Nanobody designs against the cadherin domain of human Cadherin-6

A tryptophan was the most distinctive residue of this site on human Cadherin-6, a cell adhesion protein. It sat on a strand of the cadherin domain, with a lysine and a leucine-rich loop nearby. Changes to a 121-residue nanobody were tested against this surface, each mutant being compared with the baseline, the best design up to that point. All structures and outcomes here were computed, and none was measured.

Target: SKLAYILQIREDAQINTTIGSVTAQDPDAARNPVKYSVDRHTDMDRIFNIDSGNGSIFTSKLLDRETLLWHNITVIATEINNPKQSSRVPLYIKVLDVNDNAP

Starting nanobody: QVQLVESGGGLVQAGGSLRLSCAASGFTFPIDAVWWYRQAPGKEREWVAAILAEGGITWYADSVKGRFTISRDNAKNTVYLQMNSLKPEDTAVYYCNVLTQDSSGRSREYWGQGTQVTVSA

Predicted starting complex, target first:
Amino acid sequence: SKLAYILQIREDAQINTTIGSVTAQDPDAARNPVKYSVDRHTDMDRIFNIDSGNGSIFTSKLLDRETLLWHNITVIATEINNPKQSSRVPLYIKVLDVNDNAP
Amino acid sequence: QVQLVESGGGLVQAGGSLRLSCAASGFTFPIDAVWWYRQAPGKEREWVAAILAEGGITWYADSVKGRFTISRDNAKNTVYLQMNSLKPEDTAVYYCNVLTQDSSGRSREYWGQGTQVTVSA
């Protein structure tokens, strides 16, 4: 796991494009299964989503750099057997310009 | 006027080191993040490293982990990329990329002109 995640995706990505993953588990500690979710207050337009079981991040809407090219969303990992135990992981996503890349 | 000026590129033998600088001036909004990208001839631009302005959290592409270190000097408004153990495959034009967010929450992106790094065998 990491303190924060940074990902990039091209603006022309189709819906349901996987862009990376988040892992909340520490391999050196006792493992408790977790369920992943996105804090919807950090992504009100529901542009991104996460697989609750494996932490894979994917798009739920078409991207638009003119609206927002830098997303700061929060992923929540909640222990399945202890739902009061959760952690919050920042996820930063940069939307890359497809056709107007500067050198 | 916003300006980003990369410097520190050059020719170096494999195994050597270079330190790239990205000096920022003219910004009217706080810088949120700084990224280094590189582009070799005939290849797509690829991400190398990133640093957040707040907290100093850093990220690296797998191909450079353990060899490159990104850092920031807030007093000089400058970001550095220390490149150690250089390999011929690190040969590329290196670009600085700056992200800002204005008071309305709109993101803005600025690119430097690039600095050439050439690593000879």

Numbering is sequential along each chain and follows no antibody scheme. In the starting model, the binder's Ala33, Trp35 and Leu99 rested against target Trp70, while its Tyr37, Asn97 and Glu109 made polar contacts with target Lys94. The binder's CDR2 reached the target's N-terminal segment and Tyr92.

N97G: a far worse binder, by prediction. Asn97, in the binder's CDR3, had hydrogen-bonded to target Lys94, and with glycine there the nanobody could not be placed reliably on the target. Glycine offers the lysine no side-chain partner and loosens the backbone, and either effect may have contributed.

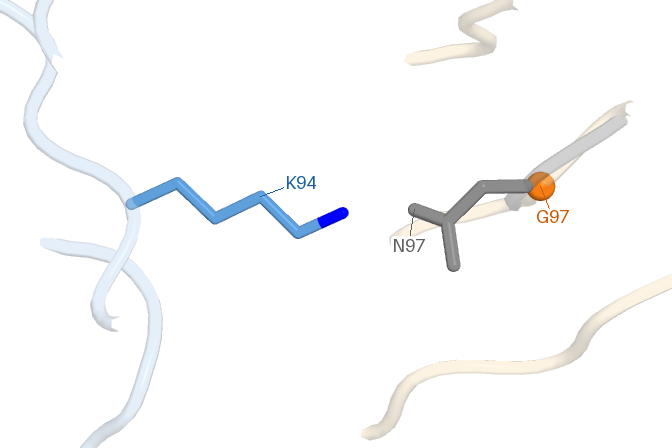
N97G laid onto the earlier pose near target Lys94, with the old side chain in gray, the new residue in orange and the target in blue. Each close-up shows one of several predicted models, with close polar atoms joined by dashes; the text follows the consensus of the predictions, so the two can differ.

Think of W59M as a predicted downgrade to binding. Trp59 in CDR2 had covered target Ala4, Tyr5, Ile6 and Tyr92 and hydrogen-bonded to the backbone of Ala4. Methionine kept only the contact with Ile6. It is hydrophobic, but it lacks the indole's broad face and NH donor, both of which probably suited this patch.

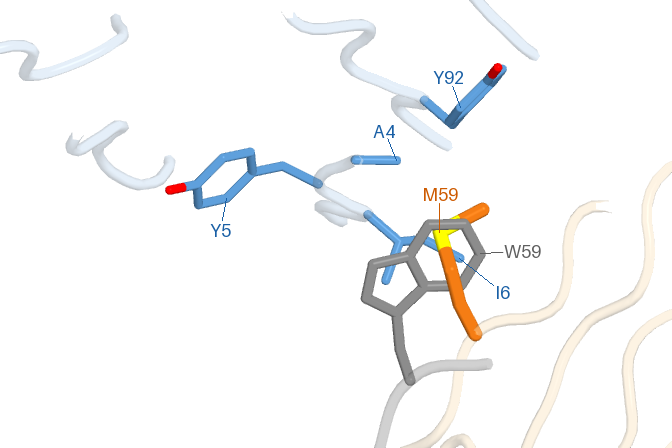
W59M beside target Ala4, Tyr5, Ile6 and Tyr92.

For the mutant with D32E, N97R and G105H, we'd expect binding to be far weaker than the baseline's. No dependable pose emerged. Binder Asp32 in CDR1 and Gly105 in CDR3 had only grazed target Trp70 and Leu68, respectively. N97R put a long, positive side chain where asparagine had bonded to target Lys94, making it the likeliest cause, though it was not isolated.

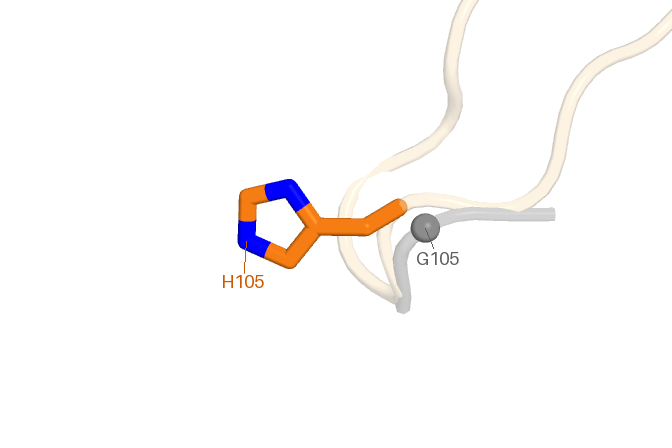
G105H laid onto the earlier pose, with no target residue close enough to draw.

D32E alone: essentially no change in predicted binding. Glutamate brushed target Trp70 as lightly as aspartate had, so the extra length gained nothing. This suggested that the previous mutant had suffered mainly from its other changes.

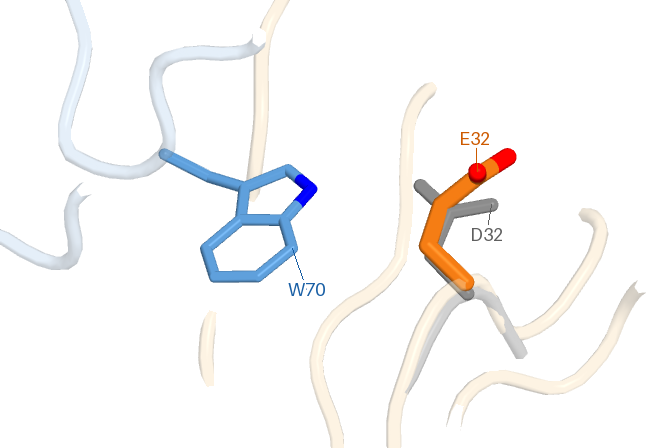
D32E near target Trp70.

W35L counted as a neutral change for modelled binding. Trp35 in CDR1 had lain against target Ile6, Gln8, Trp70 and Lys94, whereas the smaller leucine made no lasting contact. Binder Leu99 also lost touch with target Lys94, and binder Glu109 picked up target Leu69. The contacts did not explain why so much could be lost at no evident cost. The starting design remained the baseline.

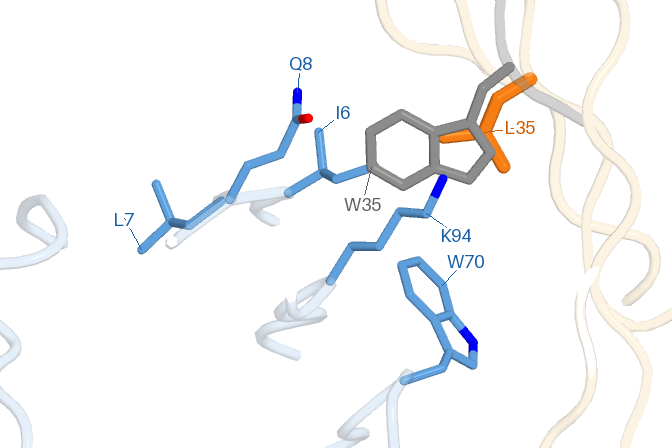
W35L with target Ile6, Leu7, Gln8, Trp70 and Lys94.

With I57L, S107H and E109K together, we'd expect much weaker binding than the baseline's. The model found no convincing placement. Binder Ile57 in CDR2 had skimmed target Ala4, and in CDR3 Ser107 had leaned on target Leu69 while Glu109 formed salt bridges with target Arg65 and Lys94. Reversing that charge between positive residues was the most plausible problem, but the other changes could have contributed.

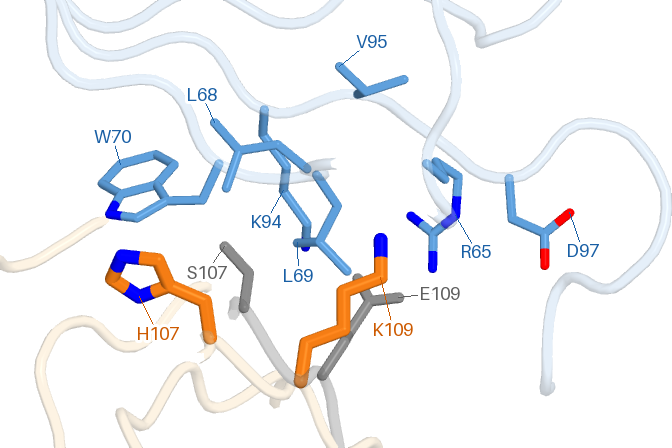
E109K and S107H laid onto the earlier pose near target Arg65, Leu68, Leu69, Trp70 and Lys94.

L52M: predicted binding about the same. Methionine at this CDR2 position rested on target Tyr92 just as leucine had, apparently an even trade between similarly sized hydrophobic side chains. A new contact between binder Glu44 and target Asn101 brought no clear advantage, and the change was not kept.

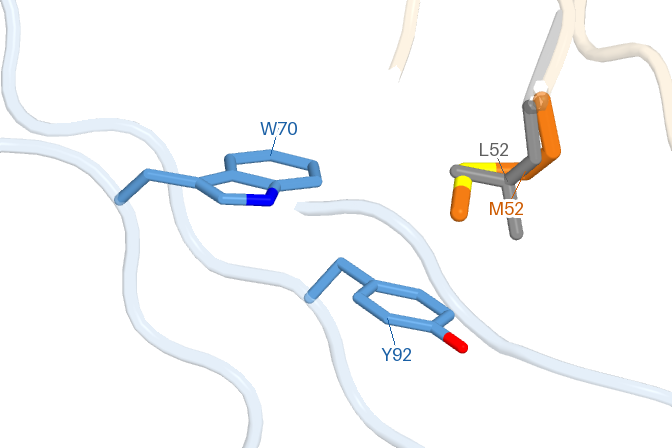
L52M beside target Trp70 and Tyr92.

The combination of D32R, G105R and E109Q amounted to a downgrade in computed binding. On the binder, Arg32 made no steady contact and Arg105 only grazed target Leu68. Gln109 hydrogen-bonded to target Lys94, but the salt bridges to Lys94 and Arg65 were gone. Binder Trp35 also lost target Ile6 and Gln8, and Trp59 lost its bond to the target's Ala4 backbone, although binder Leu52 gained Ile6. A neutral amide seemed only a partial substitute for the acid, but the added arginines clouded that reading.

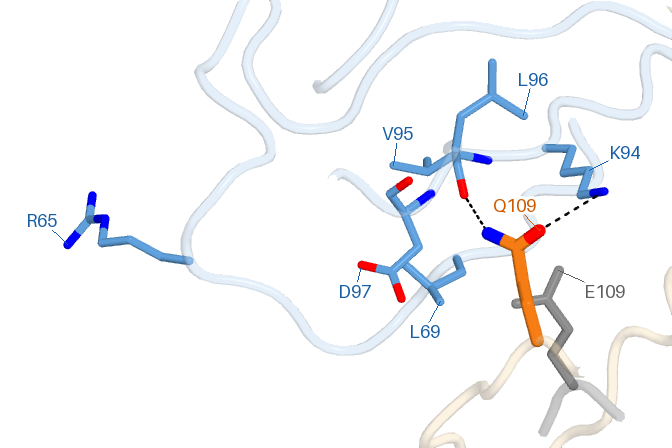
E109Q among target Arg65, Leu69, Lys94 and their neighbours.

For the A33I, L99S and E109L mutant, expected binding was far below the baseline's. No reliable complex formed in the model. The changes added bulk in CDR1 against target Trp70, shrank the CDR3 side chain that had covered Trp70 and Lys94, and removed the acid facing Arg65 and Lys94. Any of these could have mattered.

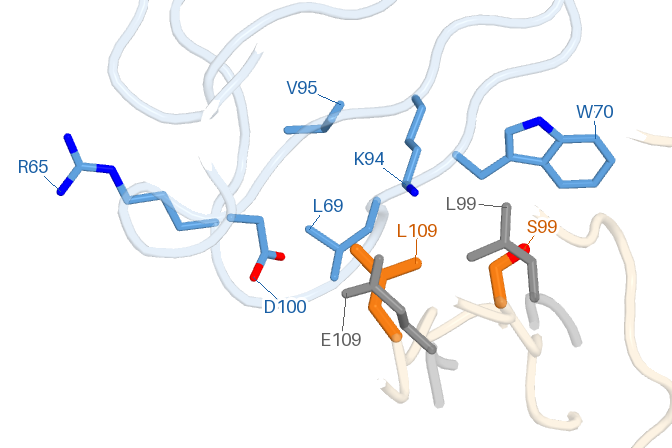
E109L and L99S with target Arg65, Leu69, Trp70 and Lys94.

E109F: a far worse binder in the prediction. With this change alone, the nanobody again had no trustworthy pose. Phenylalanine could not replace the glutamate's salt bridges to target Arg65 and Lys94, and its ring may also have crowded them. This supported the suspicion that position 109 had hurt the earlier combined mutants.

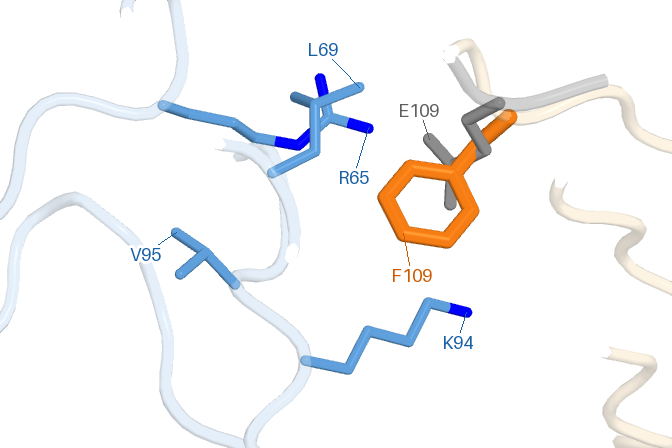
E109F near target Arg65, Leu69, Lys94 and Val95.

Think of L52V, L99I and S107Q together as a predicted upgrade. Binder Val52 kept target Tyr92 and added Trp70, while Ile99 kept target Trp70 and Lys94 and added Leu69. Binder Gln107 touched target Leu68, Leu69 and Trp70, where serine had touched only Leu69, and hydrogen-bonded to the backbone of Leu69 and Trp70. Fuller enclosure of the tryptophan and its adjoining loop probably helped, although no single change could be credited. This mutant became the baseline.

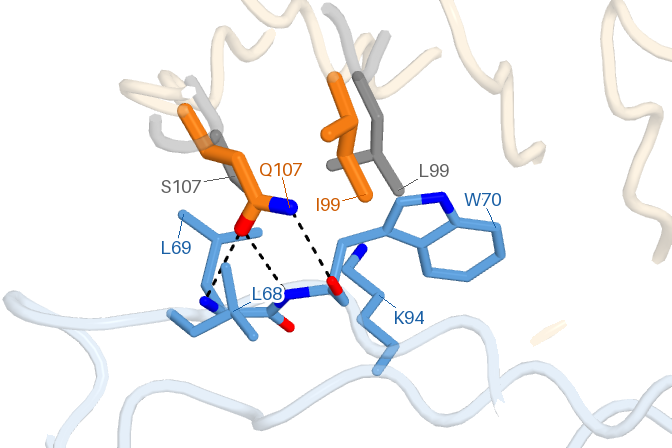
S107Q and L99I against target Leu68, Leu69, Trp70 and Lys94.

For the A33P, W59H and Q107H mutant, we'd expect weaker binding than the new baseline's. Binder Pro33 still met target Trp70, and His107 kept the glutamine's contacts while adding a main-chain hydrogen bond with target Thr67. His59, however, held only target Tyr5 and Ile6, giving up Ala4 and Tyr92. Binder Trp35 also lost target Gln8, and Val52 lost target Trp70. The smaller ring at 59 was a reasonable suspect, given the result with methionine.

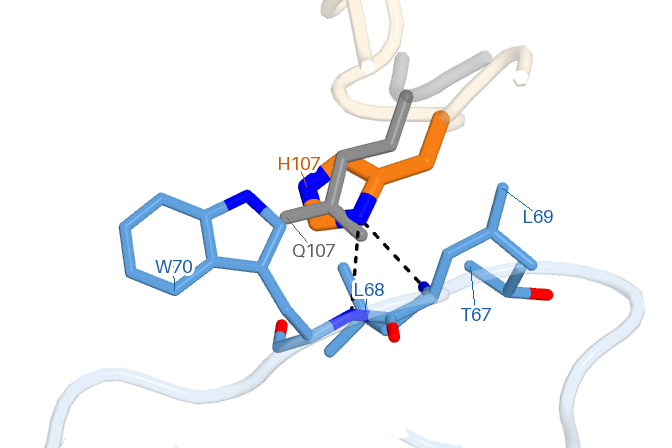
Q107H beside target Thr67, Leu68, Leu69 and Trp70.

I99S: a worse binder, as modelled. Serine still touched target Trp70 and hydrogen-bonded to Tyr92, but it lost Leu69 and Lys94, and the pose shifted. Binder Ala33 and Trp35 came off target Trp70, and Tyr37 lost its bond to target Gln8. New contacts from binder Asp32 to Trp70, and from Val52 and Ile57 to target Ile6, did not compensate. Hydrophobic bulk at 99 appeared to keep the nanobody seated.

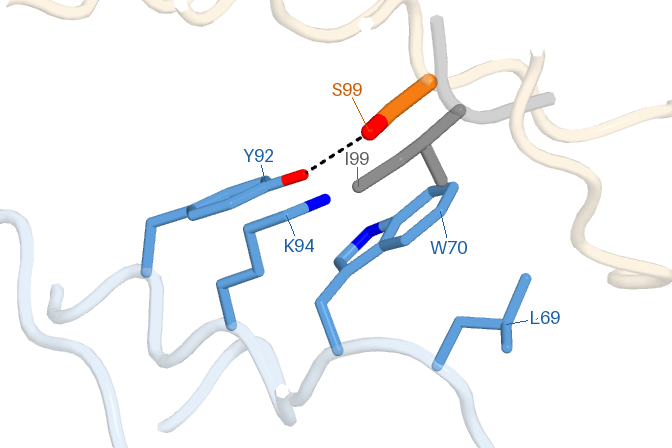
I99S with target Leu69, Trp70, Tyr92 and Lys94.

E109W came out as a large downgrade to predicted binding. In the baseline, Glu109 had paired with target Arg65 and Lys94 and lain against Leu69. With tryptophan, the docking became uncertain. As with phenylalanine, an aromatic surface seemed no replacement for negative charge.

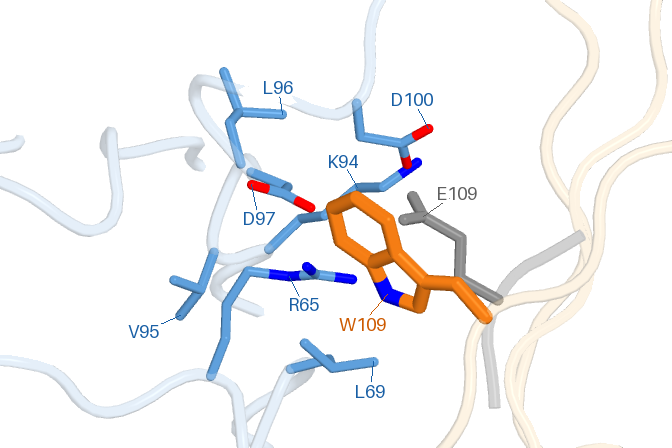
E109W near target Arg65, Leu69, Lys94 and surrounding residues.

For R108F, we'd expect binding on par with the baseline's. Neither arginine nor phenylalanine at this CDR3 position made a persistent contact with the target, which probably explained why such different chemistry mattered so little. Arginine stayed.

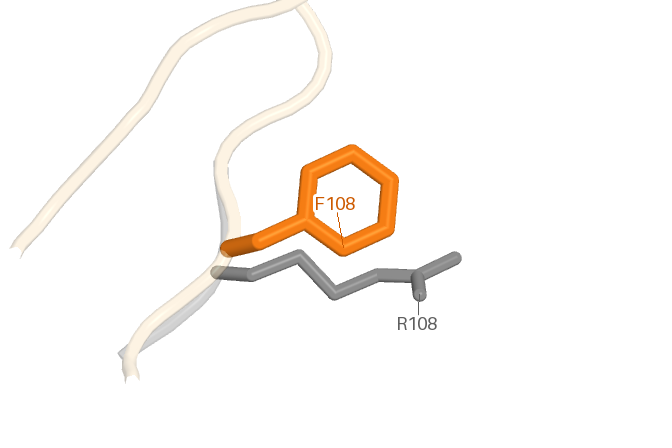
R108F, with no target residue close enough to draw.

Q107T: a better binder, by prediction. Threonine kept the hydrogen bonds to the backbone of target Leu69 and Trp70 and stayed against Leu68 and Trp70, though it no longer leaned on Leu69. Binder Arg106 gained a bond to the backbone of target Glu66, while Tyr37 lost its bond to target Gln8. The short, branched side chain may have steadied this stretch of CDR3 alongside the target's main chain. The change was carried into the baseline.

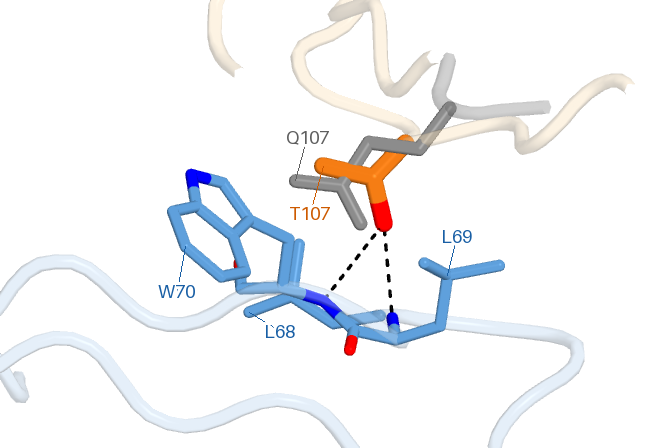
Q107T against target Leu68, Leu69 and Trp70.

Think of N97D, T107W and E109K together as a severe downgrade in the model. No credible pose remained. Aspartate at binder position 97 might in principle have paired with target Lys94, but lysine at 109 put a positive charge against both Lys94 and Arg65, and tryptophan added much bulk beside target Leu68 and Trp70. The charge reversal fitted the earlier pattern, and the other changes could not be judged separately.

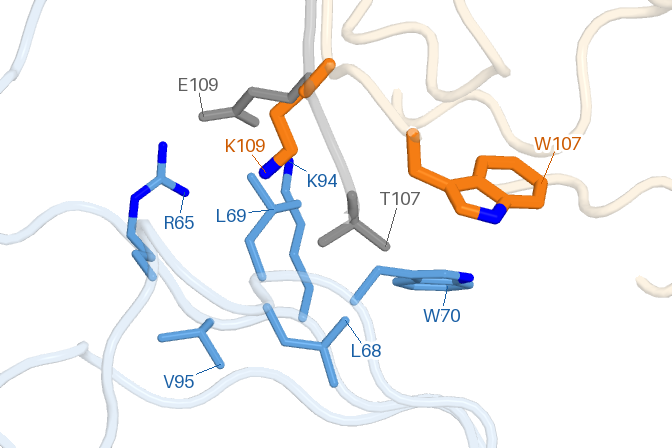
T107W and E109K laid onto the earlier pose near target Arg65, Leu68, Leu69, Trp70 and Lys94.

For the I57G, I99L and T107S mutant, expected binding was weaker than the baseline's. Binder Gly57 lost the contact with target Ala4, and Leu99 lost target Leu69. Ser107 kept the backbone hydrogen bonds but exchanged side-chain contact with target Leu68 and Trp70 for Leu69. Binder Tyr37 regained its bond to target Gln8. Since the hydrogen bonds survived, thinner hydrophobic packing was the likely cost, though it could not be assigned to one position.

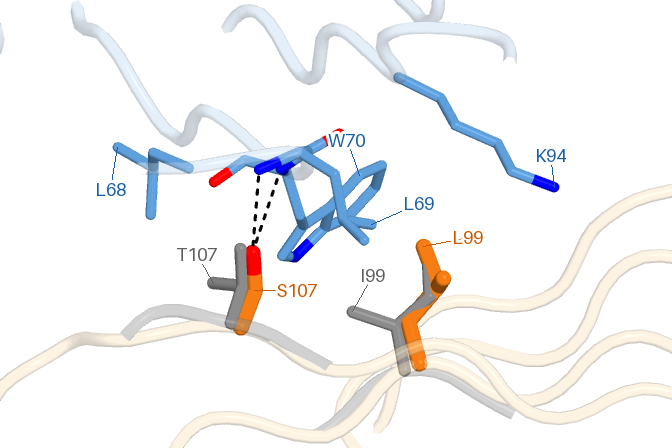
T107S and I99L with target Leu68, Leu69, Trp70 and Lys94.

V52I: a worse binder in the computation. Isoleucine met target Trp70 and Tyr92 just as valine had, so the contacts did not account for the difference. Its extra carbon may have fitted less comfortably between the rings. Valine was retained.

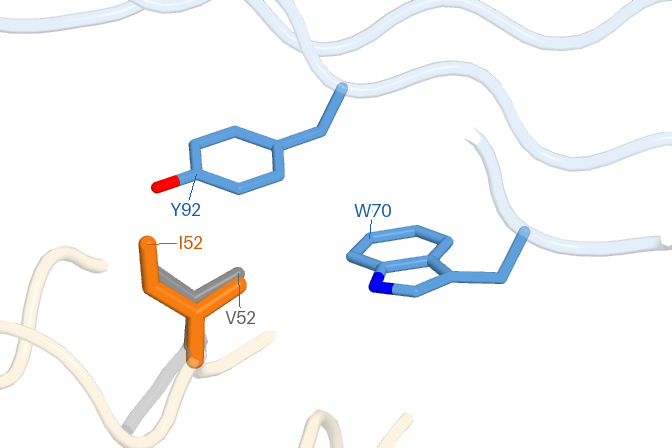
V52I beside target Trp70 and Tyr92.

The best design overall was the Q107T mutant, which differed from the start by L52V, L99I and S107T. Its predicted binding was far better than the starting nanobody's, although the modelled interface was only moderately confident.

Final nanobody: QVQLVESGGGLVQAGGSLRLSCAASGFTFPIDAVWWYRQAPGKEREWVAAIVAEGGITWYADSVKGRFTISRDNAKNTVYLQMNSLKPEDTAVYYCNVITQDSSGRTREYWGQGTQVTVSA

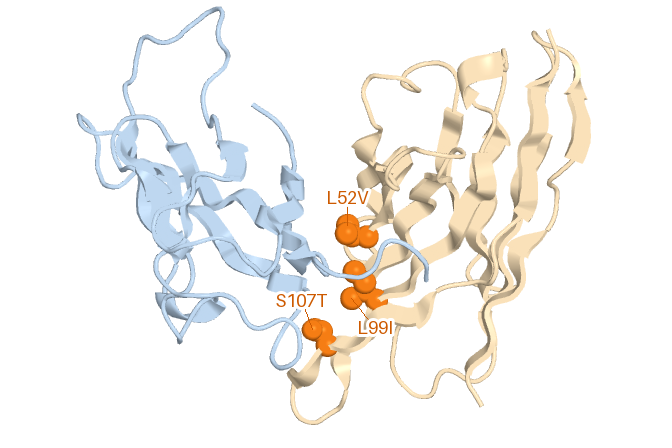
The final complex, with the target in pale blue, the binder in pale orange and the side chains that differ from the start as orange spheres.

The predictions favored a binder that supplied polar partners to the target's basic patch and fitted closely around Trp70. The clearest preference was for glutamate at binder position 109, facing target Arg65 and Lys94. Every mutant that replaced it fared worse, including those with an aromatic as the only change. Asparagine at binder position 97 was also favored, as a hydrogen-bond partner for Lys94.

Around target Trp70, the models preferred compact, branched side chains: valine at binder position 52, reaching Tyr92 as well; isoleucine at 99, spanning Leu69 to Lys94; and threonine at 107, where the binder bonded to the backbone of Leu69 and Trp70. Against target Ala4 to Ile6, they favored tryptophan at 59 for its broad ring and hydrogen bond. Binder positions 32, 35 and 108 each tolerated the single substitution tried there. The changes to avoid were losing or reversing the charge at 109, glycine at 97, a smaller side chain at 59, a small polar one at 99, and enlarging the valine at 52.